# Editing a nanobody against a polymerase nucleotidyl transferase domain

The target is a polymerase nucleotidyl transferase domain-containing protein from a Campylobacteraceae bacterium.

Target sequence: MIQLDEIMTQLQKHKEILHDRYSVKKIGVFGSYARGTATSESDIDFYVIFEEKTVDNITGLWIYLEELFQRKVDLIHYHQRLREGLKREIEKEIVYG

Starting nanobody, numbered sequentially like the target: QVQLQESGGGLVQAGGSLRLSCAASERTSSIRAMGWFRQAPGREREFLAQISSFGGSTYYAESVKDRTTISRDNAKNTVYLEMNNLNADDTGIYFCAARTLRYGGASQKFDYWGQGTQVTVSS

Co-folded model of the target and the binder:
């Protein structure tokens, strides 16, 4: 099972690709991987801030991350209508790459 | 190569629903996502939904997310689009599309497209 430290290492290794290809400004991990409660079947939860938020960047990044980590990814991106409860949950536990 | 075949289009009454199918002709697991777009005459192609091959993660365009569902039948290599509460603005050609694994990484954009299927909403 992949560990949080390896996830963060891969995010840093791919940082230029994430920025240049998908317009990622900032990306972090939250959820079970950030809390240390992940299992081999857990999704990796990412929170992303884009410089240019487009359908291509969101949908492409999603598939790129699933291919990189070989498992299901749940991708949350910043927007004004993000539910406040979810936003506070993310902020409590997020680990930025 | 990936070939995509849409079906299920046609005439629908306003307030009704559509259910479209897209069958992918592929024996390898090169497809990483499938999605639906639509295009009305004189307008740009509009993204509707994407479903990932890796566990079925879904993403929807905000404008349609409350009345649209994308789903996948793993056994038939087929994805579906359901959309409810149709109105005249939903008239157009609906396209199935796929993202594939390319050498050196995942595709940045949808790189395979179906021929499209016409949906016409009558008032």
């Amino acid at each position: 099972m992949i560990q949080l430290d390896e996830i963060m290492t891969q995010l840093q290794k791919h940082k230029e690709i994430l920025h240049d290809r998908y317009s990622v400004k900032k990306i972090g991990v939250f959820g079970s991987y950030a809390r240390g409660t992940a299992t081999s079947e857990s999704d990796i939860d990412f929170y992303v801030i884009f410089e240019e938020k487009t359908v291509d960047n969101i949908t492409g990044l999603w598939i790129y991350l699933e291919e990189l980590f070989q498992r299901k990814v749940d991708l949350i991106h910043y927007h004004q209508r993000l539910r406040e409860g979810l936003k506070r949950e993310i902020e409590k536990e997020i680990v930025y790459g | 190569q990936v070939q995509l075949q849409e079906s299920g289009g046609g005439l629908v009454q306003a307030g009704g629903s559509l259910r479209l199918s897209c069958a992918a002709s592929e024996r390898t697991s090169s497809i990483r996502a499938m999605g639906w777009f639509r295009q009305a005459p004189g307008r740009e192609r509009e993204f509707l939904a994407q479903i990932s091959s890796f566990g079925g993660s879904t993403y929807y365009a905000e404008s349609v997310k409350d009345r649209t569902t994308i789903s996948r039948d793993n056994a038939k290599n087929t994805v579906y689009l359901e959309m409810n509460n149709l109105n005249a603005d939903d008239t157009g050609i609906y396209f199935c599309a796929a993202r594939t694994l390319r050498y050196g990484g995942a595709s940045q954009k949808f790189d395979y497209w179906g021929q499209g299927t016409q949906v016409t909403v009558s008032s």

All structures and binding effects here are computed predictions, and none is a measurement.

## 1. R32T+S52L

Problem: Does R32T+S52L leave predicted affinity intact?

Solution: No, it drops sharply, and the variant has no reliable pose. In the baseline, CDR1's R32 touches target I63 and forms a salt bridge with E67, while CDR2's S52 hydrogen-bonds to target E66. Threonine lacks the charge, and leucine lacks the hydroxyl.

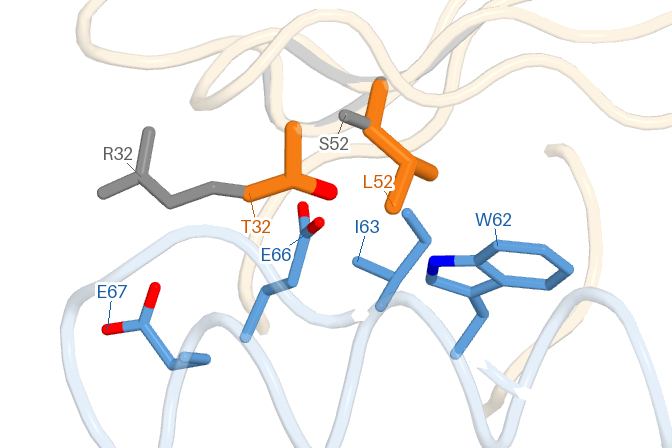
R32T+S52L overlaid on the earlier pose, with old side chains gray, new ones orange, and target W62, I63, E66 and E67 blue. Dashes in these pictures mark polar contacts in a single prediction; the text counts only contacts that most of the models share.

## 2. Q50S+G55P

Problem: Is Q50S+G55P predicted to bind worse?

Solution: No, far better, and it becomes the baseline. CDR2 position 50 trades target T59 and I63 for W62, while position 55 still only grazes K72. Binder S52 gains contact with W62, S57 hydrogen-bonds to it, and G56's backbone bonds to target K72. A smaller side chain may let CDR2 settle closer, or proline may steady its turn.

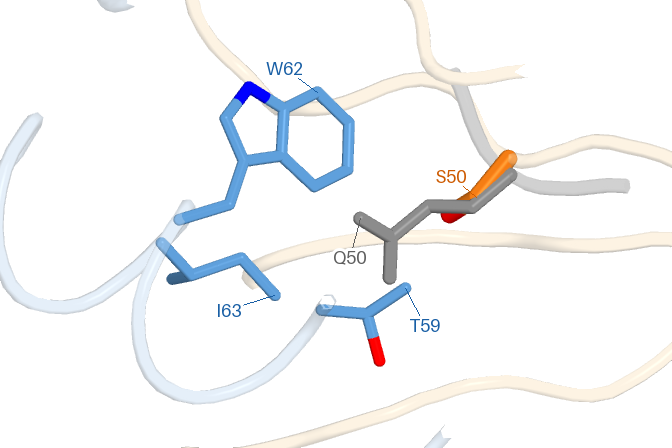
Q50S beside target T59, W62 and I63.

## 3. G56M+K109R

Problem: Is G56M+K109R bad news for modelled binding?

Solution: Yes, very. CDR2 position 56 loses its backbone bond to target K72, and binder F54 leaves E66 and R71. In CDR3, arginine touches target D56 just as lysine did. The loop may need glycine's unusual backbone freedom at 56.

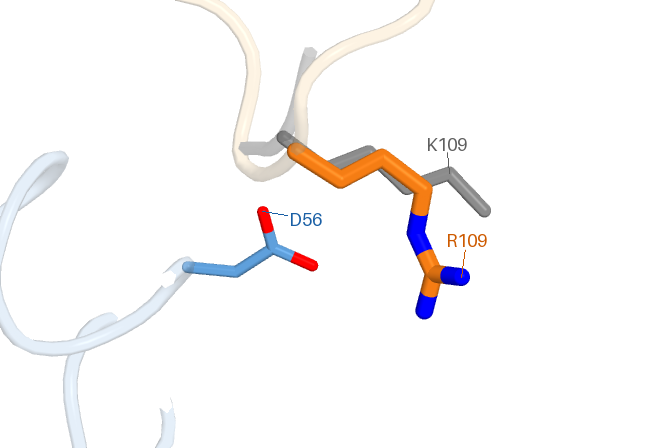
K109R beside target D56.

## 4. A33L+Q108L

Problem: Which is predicted to bind more tightly, A33L+Q108L or the baseline?

Solution: The baseline. CDR1's L33 adds target T59 and W62 to alanine's I63 contact, and CDR3's L108 still touches R21. However, binder F47 loses T59 and S50 loses W62, so the leucine at 33 may be displacing its neighbors.

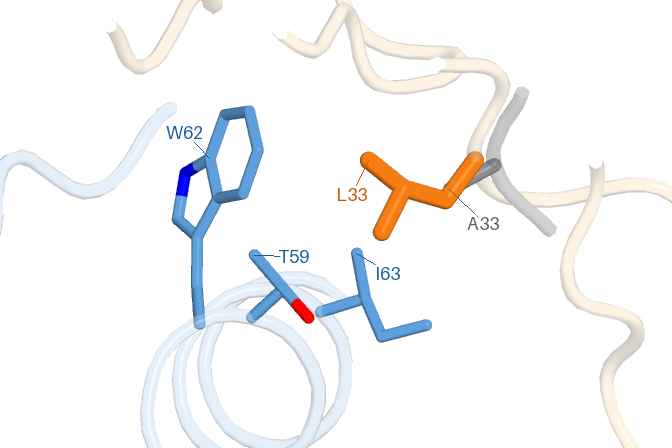
A33L beside target T59, W62 and I63.

## 5. S50Q+Q108E

Problem: Is S50Q+Q108E expected to keep, gain or lose binding?

Solution: It is likely to lose a lot, although E108 forms a salt bridge with target R21. Q50 returns to target T59 and I63, while the S52 bond to E66 and the G56 bond to K72 disappear. This fits the idea that CDR2 sits better with a small residue at 50.

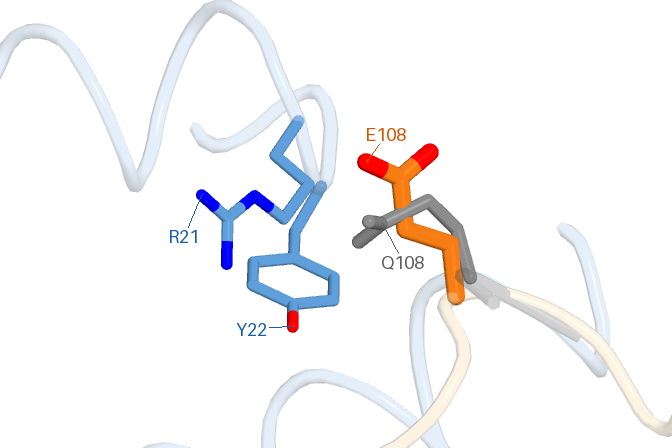
Q108E beside target R21 and Y22.

## 6. S57N+Y59V

Problem: Following S57N+Y59V, how does predicted binding compare with the baseline?

Solution: It is far worse, with no dependable placement. CDR2's S57 had hydrogen-bonded to target W62 and E66, while Y59 lay against I58 and W62 and bonded to H77. Asparagine may not match serine's geometry, and valine offers much less surface than a ring.

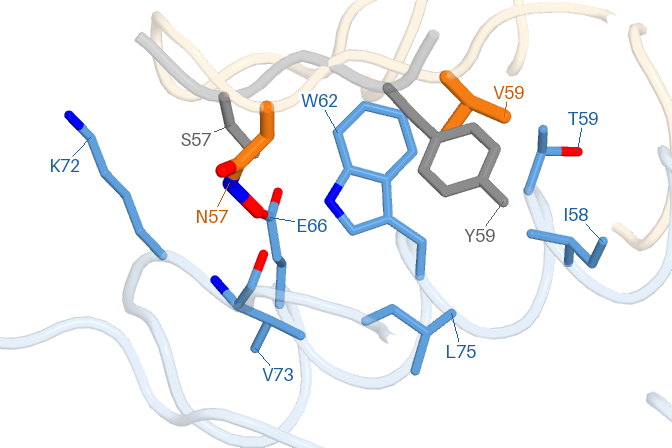
S57N+Y59V near target I58, T59, W62, E66 and K72.

## 7. S52Y+L101V

Problem: Does S52Y+L101V preserve predicted affinity?

Solution: No, it falls steeply, and the pose is uncertain. CDR3's L101 only brushed target E67, whereas S52 nestled against W62 and bonded to E66. Tyrosine keeps a hydroxyl but is plausibly too large for that space.

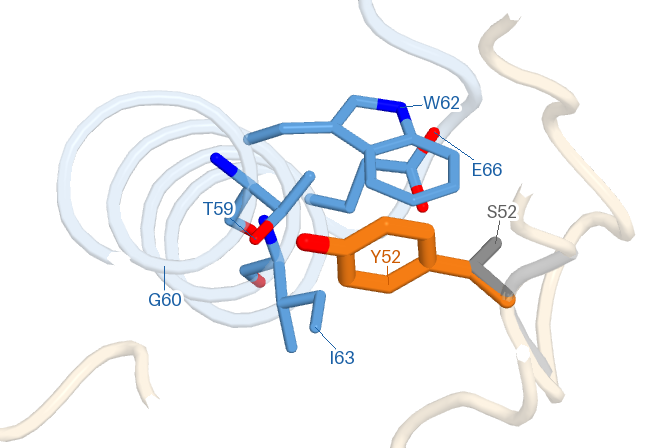
S52Y overlaid on the earlier pose, near target W62, I63 and E66.

## 8. G56I+Y59P

Problem: Is G56I+Y59P expected to bind worse?

Solution: Yes, much worse, with no trustworthy pose. The edits replace both the glycine bonded to target K72 and the tyrosine covering I58 and W62. Isoleucine and proline each restrict the backbone, which could distort CDR2.

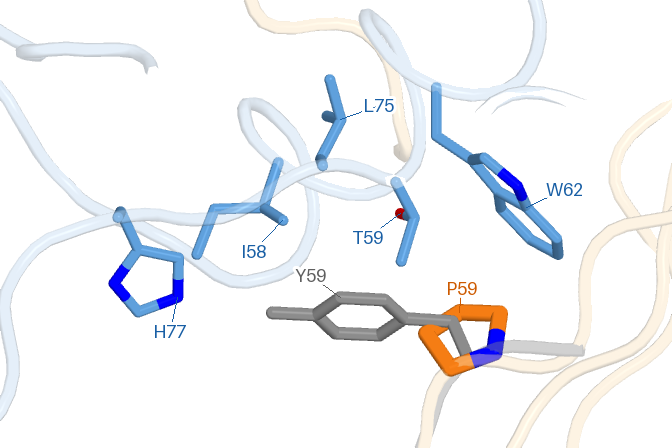
Y59P overlaid on the earlier pose, near target I58, W62 and H77.

## 9. Q108E+K109I

Problem: Would Q108E+K109I hurt predicted binding?

Solution: Yes, badly. This time E108 makes no salt bridge and loses steady contact with target R21. I109 keeps target D56 and adds G60, but binder R99 loses its hydrogen bonds to D56 and T59. Removing a positive charge and adding a negative one may not suit this acidic patch.

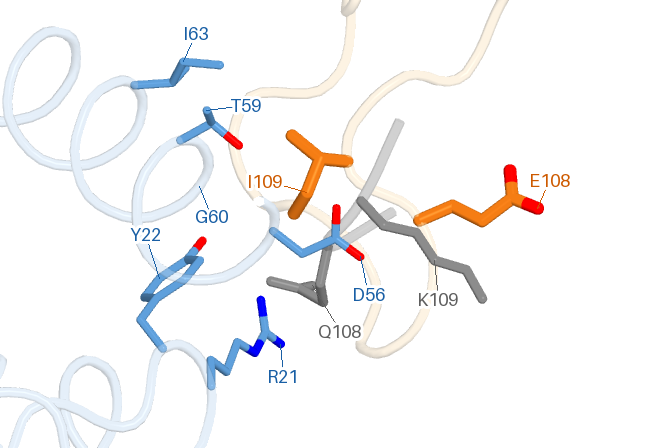
Q108E+K109I near target R21, Y22, D56 and G60.

## 10. S50A+R99I

Problem: Which has the tighter modelled binding, S50A+R99I or the baseline?

Solution: The variant, which becomes the baseline. A50 keeps serine's contact with target W62. CDR3 position 99 swaps hydrogen bonds to D56 and T59 for packing against T59 and I63, and binder G105 gains a backbone bond to target R21. A nonpolar side chain plausibly suits this helix face, though either edit could supply the gain.

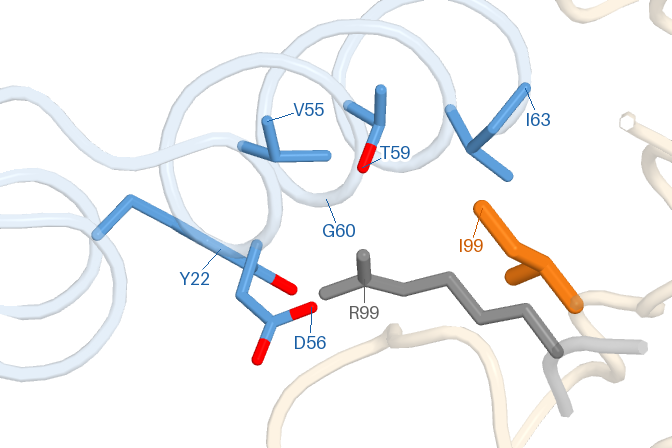
R99I near target D56, T59 and I63.

## 11. S57R+G105P

Problem: Should we expect S57R+G105P to keep, gain or lose binding?

Solution: Expect a large loss, with no convincing pose. Arginine could in principle pair with target E66, but may not fit where S57 bonds to W62 and E66. Proline may also reshape CDR3, where G105's backbone bonds to target R21.

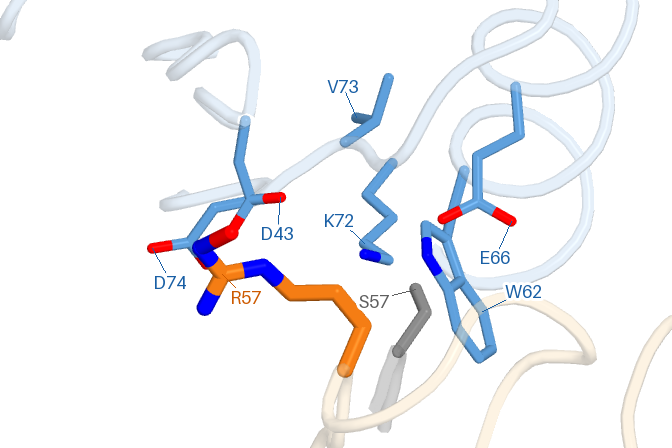
S57R near target W62, E66 and K72.

## 12. Y59F+K109G

Problem: After Y59F+K109G, how does modelled binding compare?

Solution: It is comparable, and the baseline stays. F59 loses the hydrogen bond to target H77 and the T59 contact but still covers I58 and W62, suggesting that the ring matters more than the hydroxyl. Position 109 only skims target D56 before and after.

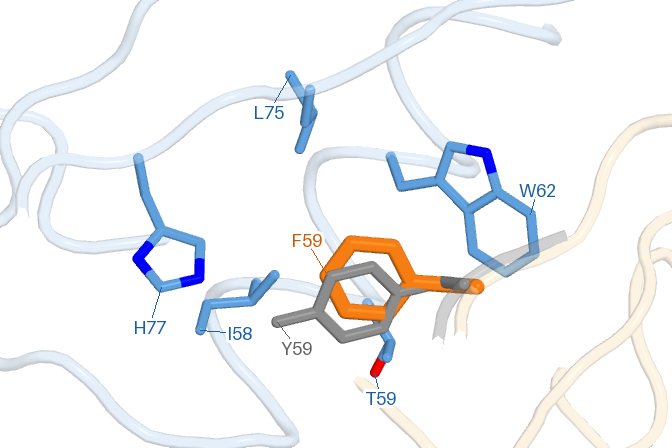
Y59F near target I58, T59, W62 and H77.

## 13. S57R+S107F

Problem: Does predicted affinity survive S57R+S107F?

Solution: No, it plunges, and the pose is unresolved. S57, the partner of target W62 and E66, again gives way to a long side chain. CDR3's S107 had hydrogen-bonded to the backbone of target R21, which phenylalanine's side chain cannot do.

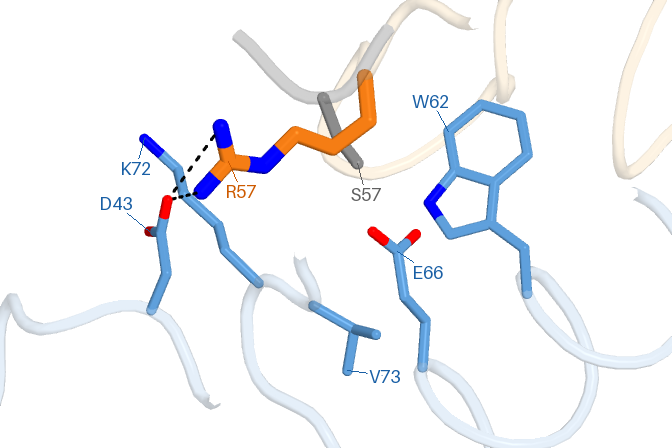
S57R beside target D43, W62, E66 and K72.

## 14. G56Q+Y59Q

Problem: Does G56Q+Y59Q bind worse in the prediction?

Solution: Yes, far worse. Q56 only grazes target K72, without glycine's backbone bond. Q59 keeps W62 but loses I58, T59 and H77, and binder F54 leaves target E66 and Q70. Glutamine seems a poor substitute for the flexible glycine, the broad ring, or both.

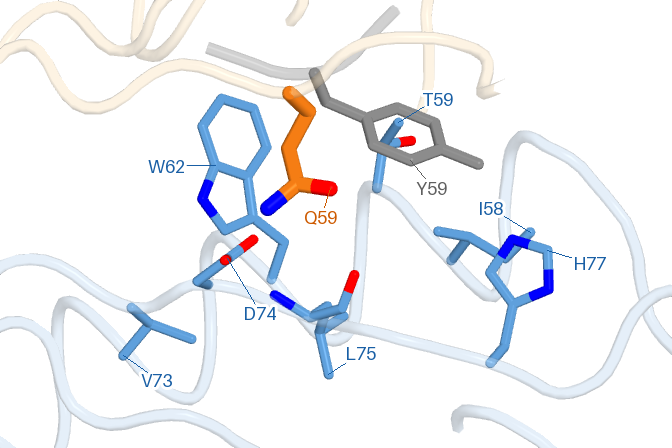
Y59Q near target I58, T59, W62 and H77.

## 15. F54P+S57K

Problem: Is F54P+S57K bad news for predicted binding?

Solution: Yes, very bad, and no clear pose emerges. CDR2's F54 had spread across target E66 and the loop of Q70, R71 and K72, a span proline is unlikely to cover. Lysine probably cannot reproduce S57's short-range bonds to W62 and E66.

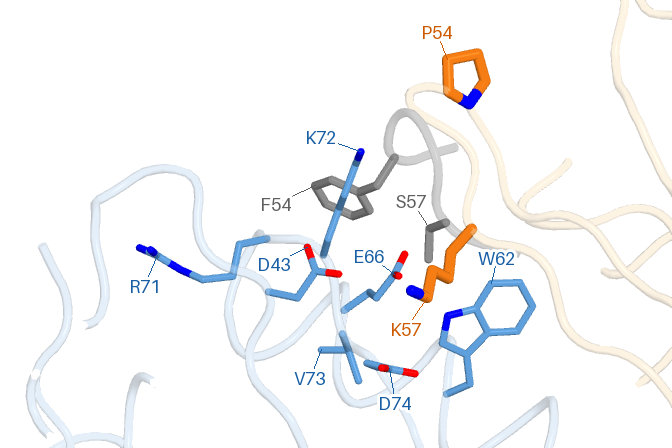
F54P+S57K near target W62, E66, R71 and K72.

## 16. S57Y+L101N

Problem: Between S57Y+L101N and the baseline, which is computed to bind more tightly?

Solution: The baseline, by a wide margin. Y57 rests against target E66, R71 and K72 without serine's hydrogen bonds, and N101 loses leucine's contact with E67. Binder S52 and F54 lose their links to E66, suggesting that the ring displaces them.

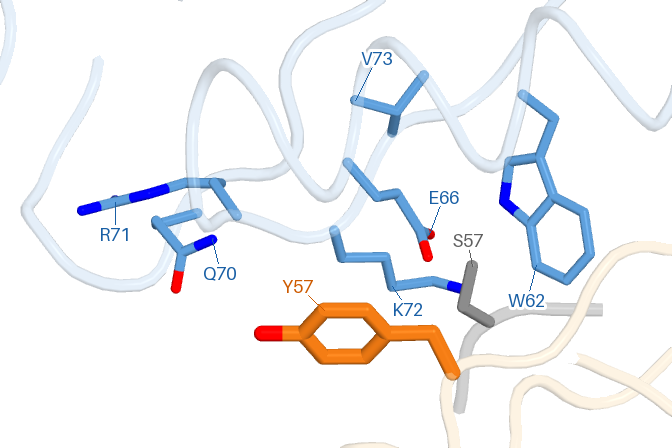
S57Y near target W62, E66, R71 and K72.

## 17. G56S+S57A

Problem: Is G56S+S57A likely to keep, gain or lose binding?

Solution: It is predicted to lose heavily, and its placement is unreliable. Serine may constrain the backbone that bonded to target K72, and alanine lacks the hydroxyl that reached W62 and E66. Smallness alone appears insufficient for this pair.

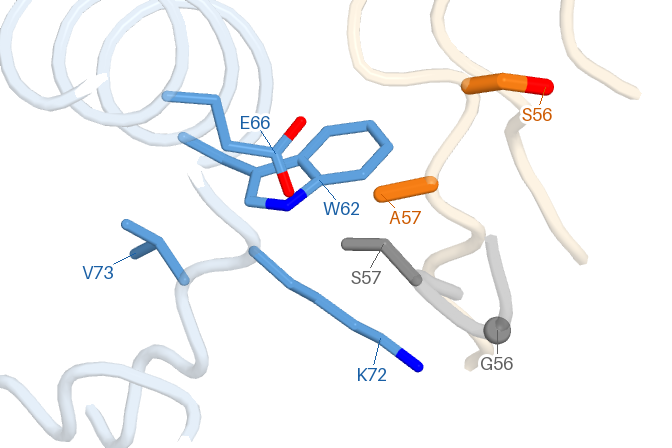
G56S+S57A near target W62, E66 and K72.

## 18. R32Y+S52Q

Problem: With R32Y+S52Q, how does expected binding compare with the baseline?

Solution: It is far worse, with no settled pose. Tyrosine cannot replace R32's salt bridge to target E67. Glutamine can hydrogen-bond, but may be too long for S52's place beside W62 and E66.

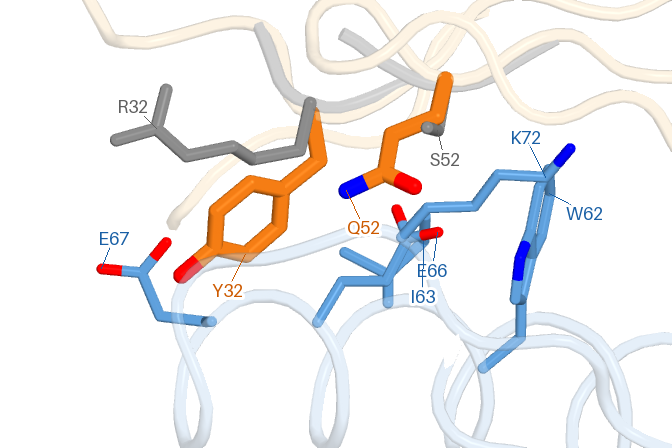
R32Y+S52Q overlaid on the earlier pose, near target W62, I63, E66 and E67.

## What the target wants

The best design is variant 10, carrying Q50A+G55P+R99I. It has a confidently modelled interface and is predicted to bind far better than the start.

Final sequence: QVQLQESGGGLVQAGGSLRLSCAASERTSSIRAMGWFRQAPGREREFLAAISSFPGSTYYAESVKDRTTISRDNAKNTVYLEMNNLNADDTGIYFCAAITLRYGGASQKFDYWGQGTQVTVSS

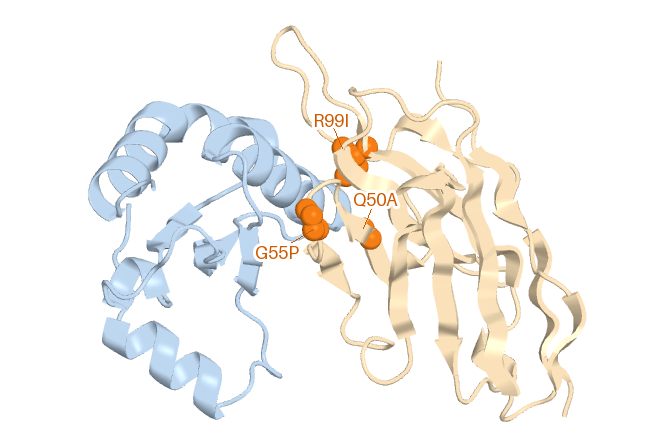
The final complex, with the target pale blue, the binder pale orange, and side chains that differ from the start as orange spheres.

Edits came in pairs, so individual preferences are inferences. Along the target's central helix, the predictions favor nonpolar contacts: small A33 against I63, small A50 against W62, I99 across T59 and I63, and an aromatic ring at binder position 59 over I58 and W62. Framework F37 and F47 cover target V55.

Around that patch, they favor keeping R32 for target E67, and the short hydroxyl side chains of S52 and S57 for E66. The CDR2 turn does best with F54 against the target's Q70–K72 loop, followed by P55 and by G56, whose backbone bonds to K72.

The predictions argue against enlarging binder positions 52, 56 or 57, or removing the ring at 54 or 59. They also caution against chasing single contacts: a new salt bridge or extra packing can accompany weaker predicted binding when neighboring contacts give way.